The binder covers a patch of helix and loop on an uncharacterized 14.6 kDa protein encoded in the sodA1 3' region of Leptolyngbya boryana. Leucine, phenylalanine, methionine and proline side chains give the patch a hydrophobic middle, and acidic residues line its rim. Every structure and binding outcome here comes from computation rather than experiment.

Target sequence: MQTLAQMDILVVDDDPDTRDLLRFMLEDEGAIVTVAPNAKEALSLLERELPKLLVSDVAMPEMDGFELIGRVRELPKGETLPAIALTAYAREEDRQAALRSGFNDYLTKPVDPLELIRLVQQYCLAFPPDA

Starting binder: STVRITVRFEGDDPEQLRQAVEWILRFARRLGLDVEVRVEGDTVTIEVRGLSPRQATAIAAYVRIIARELGLEVRVEVETD

Computed backbone of the complex, before any changes:
Amino acid sequence: MQTLAQMDILVVDDDPDTRDLLRFMLEDEGAIVTVAPNAKEALSLLERELPKLLVSDVAMPEMDGFELIGRVRELPKGETLPAIALTAYAREEDRQAALRSGFNDYLTKPVDPLELIRLVQQYCLAFPPDA
Amino acid sequence: STVRITVRFEGDDPEQLRQAVEWILRFARRLGLDVEVRVEGDTVTIEVRGLSPRQATAIAAYVRIIARELGLEVRVEVETD
Repeated sequence: MQTLAQMDILVVDDDPDTRDLLRFMLEDEGAIVTVAPNAKEALSLLERELPKLLVSDVAMPEMDGFELIGRVRELPKGETLPAIALTAYAREEDRQAALRSGFNDYLTKPVDPLELIRLVQQYCLAFPPDA
Repeated sequence: STVRITVRFEGDDPEQLRQAVEWILRFARRLGLDVEVRVEGDTVTIEVRGLSPRQATAIAAYVRIIARELGLEVRVEVETD
């Protein structure tokens, strides 16, 4: 059951519980997971090497996920990096804002483990590493 | 060695309590873990046995996330078996 084997995934969330949960779920599927507690640290990592997938919280202090993804889309090869937003808001306008900001998809919190894995698989397998 | 987690949710909205239980059970079942649920008035107790330390960290994290999102009071106890 290693559906994400060798997939490098970066998870950005200021909540340590969310980082712990998402790391476990993705590593349990074989992914190589890096976590960042804020957008500035995430950008530092992204500027060095892009992962195969970015999963980022939207509501973060100082630099939020909307600003983060905007910066990412300006990086070399960052325009095509698959990115999933985590949002606490279920309203249609909040979902559309995430997509307009540059995310490819979104999940509402609290994160359903089965939906997370399904969505991550969708984007990792659709954009394979070193194709 | 394995770990046991005991989770106590309290709330006055039965639907939110049911929803929290449902999500925890789905996650625990995905992991193949033994789960026991008891309902006593406005309190629901969930006990999960046979966890690795990594699984315990993940379930405890998910439980706290659910409680915050649904506005439930929660207590989590983790014990080595």

The 81-residue minibinder meets this surface with two helices. Its Phe27, on helix 1, and Tyr62 and Ile65, on helix 2, gather around the target's Leu21, while its arginines pair with the acidic rim. Each variant is built on and compared with the reference, the best design so far. Mutations always refer to the binder.

## Variant 1: Positions 27 and 31

F27I/L31F ranks about level with the starting design and is set aside. The binder's Phe27 spans target residues Leu21, Phe24, Met25 and Pro113, whereas the smaller Ile27 reaches only Pro113. Binder position 31 keeps its contact with Phe24 and picks up Met25, so its new ring may compensate for the lost one.

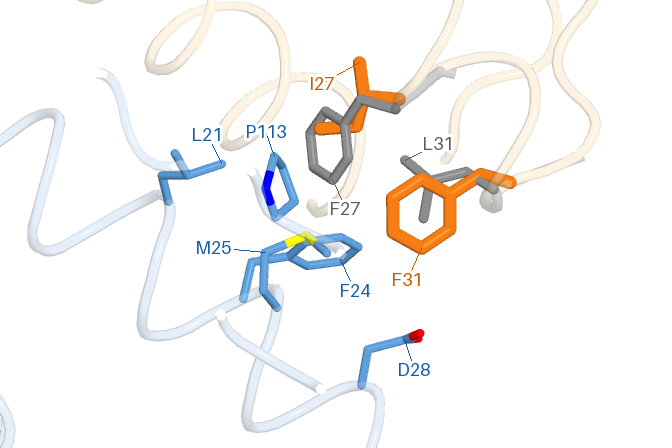
F27I/L31F near the target's Leu21, Phe24, Met25 and Pro113, with old side chains gray, new ones orange and target residues blue. These views use one predicted model apiece and draw its polar contacts as dashes; a bond that most other predictions lack is treated as absent in the text.

## Variant 2: Along helix 2

Q55Y/A61H/R64N/I65T is predicted to impair binding severely. In the reference, binder Gln55 touches target Phe24, and the other three residues surround target Asp17, with Arg64 forming a salt bridge. The variant cannot be placed reliably on the target, so its contacts are unknown. Lost charge, lost hydrophobic surface and crowding could each contribute.

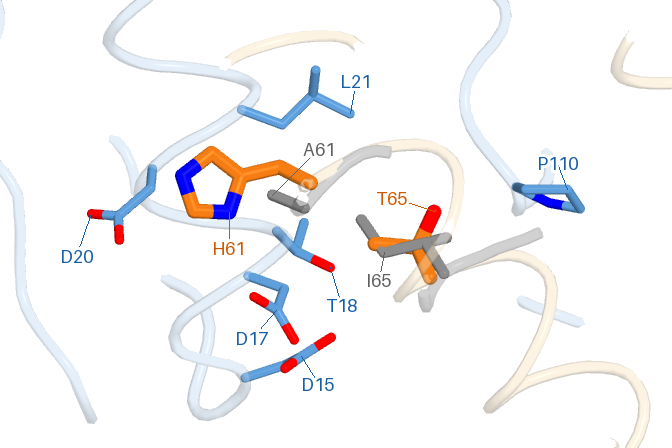
I65T and A61H beside the target's Asp17, Thr18, Asp20 and Leu21.

## Variant 3: Positions 27 and 65

With F27I/I65L, predicted affinity decreases. The binder's Ile27 retains only target Met25, and its Leu65 holds target Asp17 and Leu21 but loses Thr18. Isoleucine branches closer to the backbone than leucine and may fit position 65 better, though either mutation could be responsible.

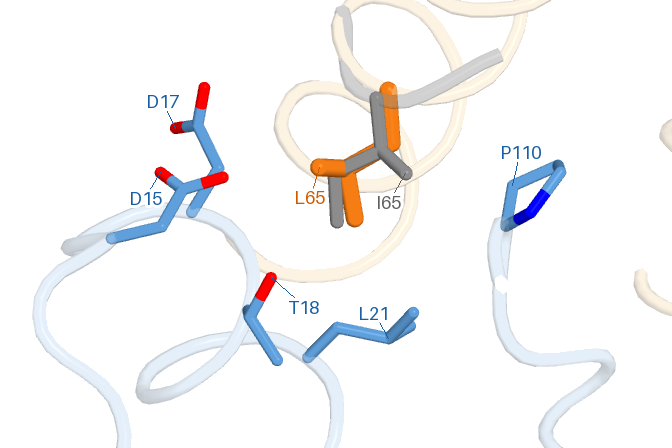
I65L with the target's Asp17, Thr18 and Leu21.

## Variant 4: Across both helices

F27I/T57K/E69Y/L70F ranks better and becomes the reference. The binder's Ile27 touches target Met25 and Pro113, its Lys57 only grazes target Asp20 where threonine rested against it, and its Phe70 makes no lasting contact.

Binder Tyr69 lies against target Pro110, as glutamate did, but an aromatic face generally suits proline and brings no negative charge to an acidic surface. Binder Trp23 and Ile66 also gain contacts with target Asp112 and Pro110, respectively. A closer fit around this loop is a plausible explanation, although no single mutation can take the credit.

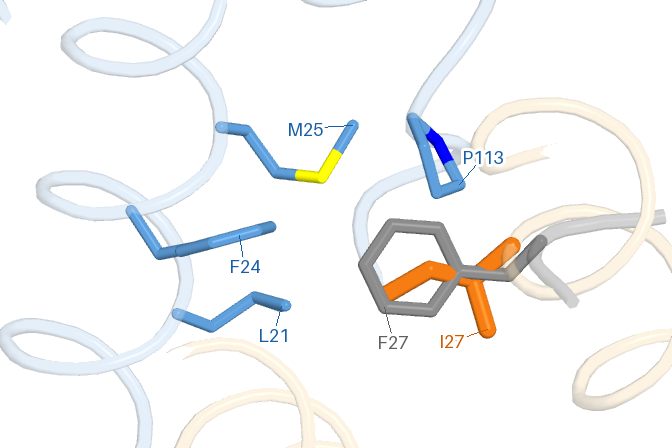
F27I among the target's Leu21, Phe24, Met25 and Pro113.

## Variant 5: Positions 16, 70 and 80

Q16R/F70L/T80E leaves predicted affinity essentially unchanged, and the reference stays. None of these positions engages the target before or after. Elsewhere, binder Arg26 gains target Leu114, while the losses include the hydrogen bond from binder Tyr62 to the backbone of target Val111.

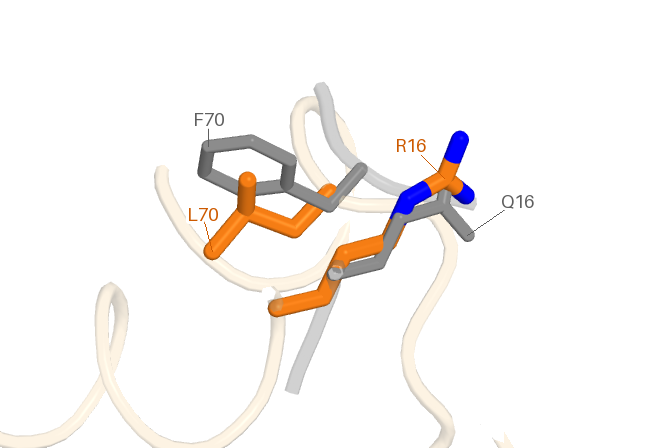
Q16R and F70L, with no target residue near enough to draw.

## Variant 6: Tyrosine at 19

Q19Y/F70L is neither superior nor inferior by the score and is dropped. Both positions remain outside the interface, and an added contact between binder Arg26 and target Asp112 brings no evident benefit.

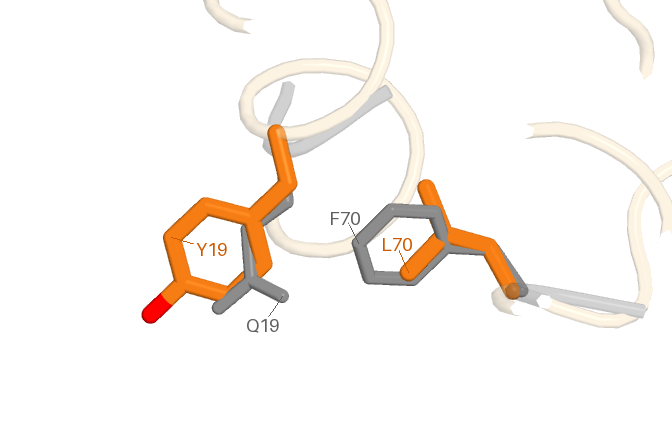
Q19Y and F70L, with the target too distant to appear.

## Variant 7: Alanine at 19

Q19A/F70L also ties with the reference, which stands. Neither site touches the target steadily. Alanine and tyrosine fare alike at binder position 19, suggesting that size matters little there.

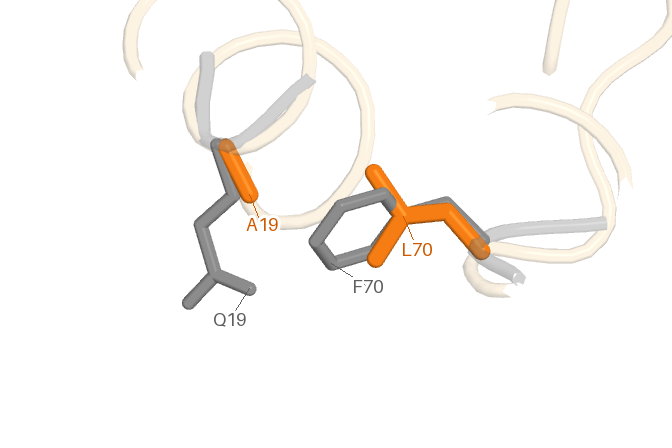
Q19A and F70L, with no target residues nearby.

## Variant 8: Positions 22, 70 and 80

Predicted binding holds steady with E22A/F70L/T80E, so it is not adopted. The mutated residues lie off the interface. Binder Lys57 settles against target Asp20, while binder Trp23 and Ile27 lose target Pro110 and Met25, respectively.

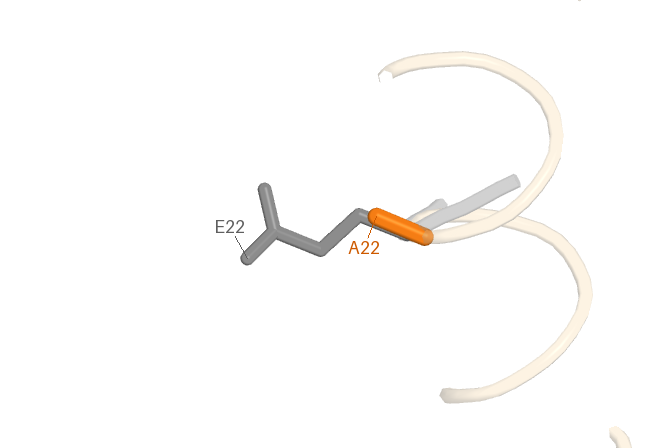
E22A, with no target residue within drawing range.

## Variant 9: Histidine at 30

R30H is predicted to stabilize the complex slightly and is carried forward. The binder's Arg30 forms a salt bridge with target Glu29, whereas His30 rests against target Leu114. This lone mutation accounts for the gain, perhaps because a compact ring suits the edge of the hydrophobic patch better than a long, flexible charged chain.

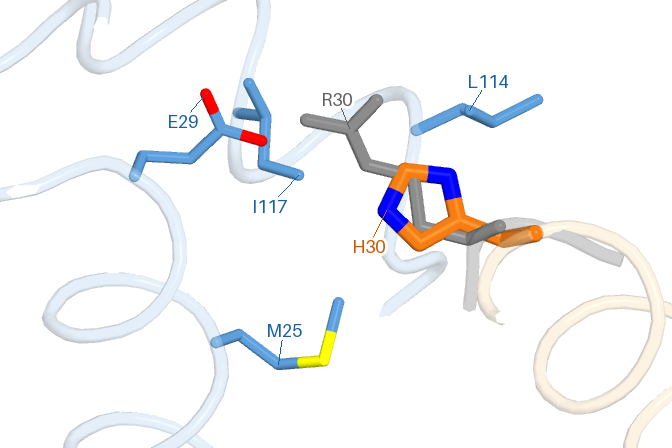
R30H near the target's Met25, Glu29, Leu114 and Ile117.

## Variant 10: Positions 24, 30 and 70

I24F/H30R/F70L is slightly inferior by the score. The restored binder Arg30 reaches both Glu29 and Leu114 on the target, so merely touching Leu114 cannot explain histidine's advantage. Binder positions 24 and 70 stay off the interface, while binder Tyr62 loses its backbone hydrogen bond and Ile66 leaves target Pro110. The result fits variant 9, though the accompanying mutations may contribute.

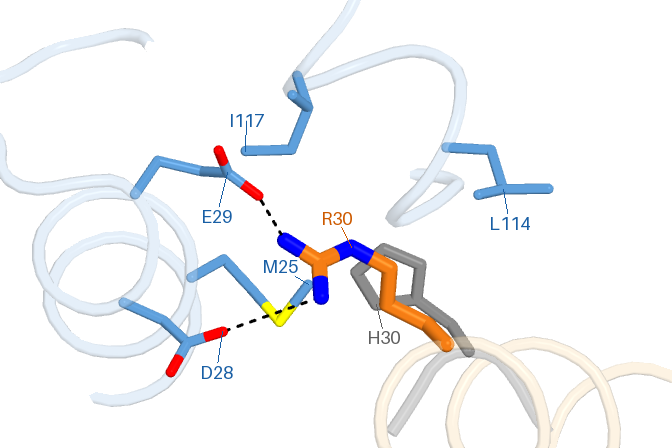
H30R beside the target's Met25, Asp28, Glu29 and Leu114.

## Variant 11: Positions 34 and 62

D34E/Y62W makes no appreciable difference to predicted affinity and is left behind. Binder Trp62 keeps target Leu21 and Pro113 and trades tyrosine's hydrogen bond to Val111 for packing against that residue. Binder Ile27 gains target Leu114, and binder His30 hydrogen-bonds to target Glu29. With position 34 outside the interface, either aromatic appears acceptable at 62.

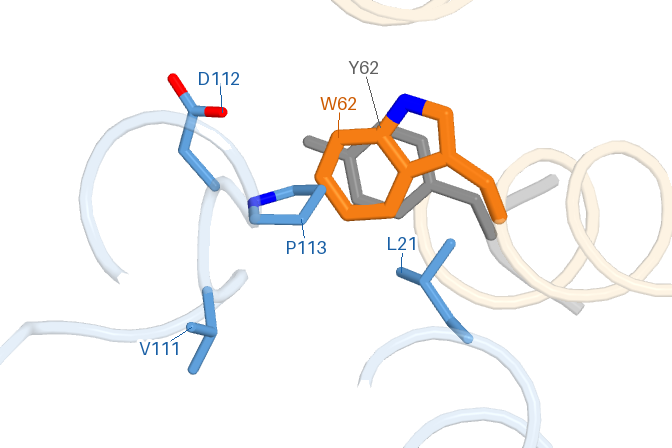
Y62W with the target's Leu21, Val111, Asp112 and Pro113.

## Variant 12: Positions 7 and 69

V7I/Y69F ranks alongside the reference without replacing it. Binder position 7 does not engage the target. Binder Phe69 gives up tyrosine's contact with target Lys109 but keeps Pro110, suggesting that the hydroxyl is dispensable.

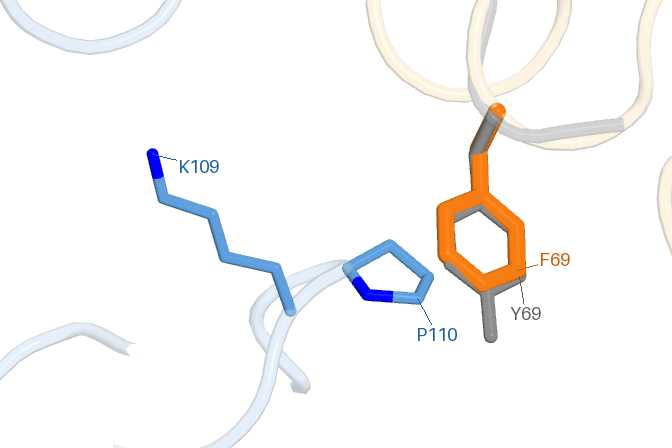
Y69F next to the target's Lys109 and Pro110.

## Variant 13: Tyrosine at 30

With H30Y/F70L, the predicted stability of the complex is much the same, and the reference holds. Binder Tyr30 keeps target Leu114, adds Met25 and hydrogen-bonds to Glu29, while binder Ile66 loses target Pro110. A larger ring seems to fit without offering a clear advantage.

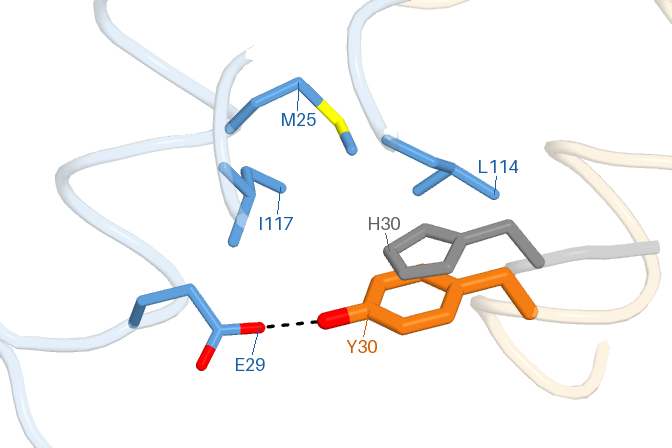
H30Y among the target's Met25, Glu29, Leu114 and Ile117.

## Variant 14: Strand 3 and helix 2

V48I/A60R/Y69F/F70L is predicted to improve binding slightly and becomes the reference. Binder Phe69 again keeps target Pro110 and loses Lys109, and the other mutated sites make no persistent contact. Binder Trp23, Tyr62 and Ile66 lose their links to target Asp112, Val111 and Pro110, respectively, so the contacts do not explain the gain. The new Arg60 might attract the acidic target from a distance, but no variant isolates it.

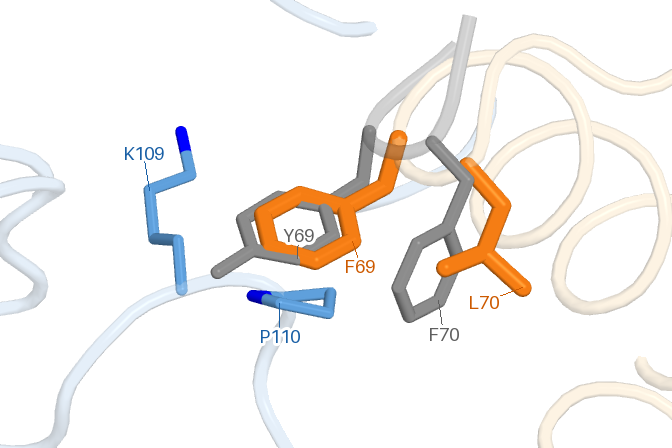
Y69F and F70L, shown with the target's Lys109 and Pro110.

## What this target wants

Variant 14 is the best design overall and ranks far better than the start, from which it differs by F27I/R30H/V48I/T57K/A60R/E69F.

Final binder: STVRITVRFEGDDPEQLRQAVEWILRIARHLGLDVEVRVEGDTVTIEIRGLSPRQAKAIRAYVRIIARFLGLEVRVEVETD

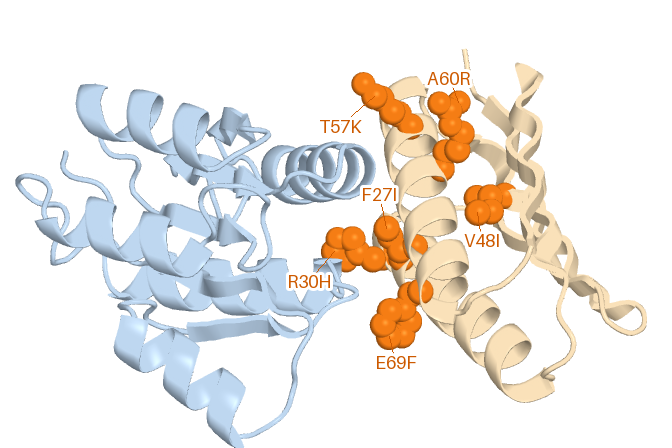
The final complex, with the target pale blue, the binder pale orange and side chains that differ from the start as orange spheres.

The predictions favor hydrophobic cover for the middle of the patch. Binder Ile27 meets target Met25, binder Leu31 and Ala58 meet target Phe24, and binder Ile65 joins an aromatic at 62 over target Leu21. Rings suit the edges, with binder Trp23 and Phe69 or Tyr69 against target Pro110, and binder His30 or Tyr30 against target Leu114.

Around the rim, the best-ranked design keeps salt bridges from binder Arg26 to target Asp112, Arg54 to Glu27, Arg64 to Asp17, and Arg68 to Asp15 and Asp17. Mutations confined to sites off the interface offer little predicted benefit. The predictions disfavor shrinking binder Phe27 while swapping Ile65 for leucine and, most strongly, rebuilding the helix 2 face around target Asp17 with a bulkier residue at 61, no charge at 64 and a polar side chain at 65.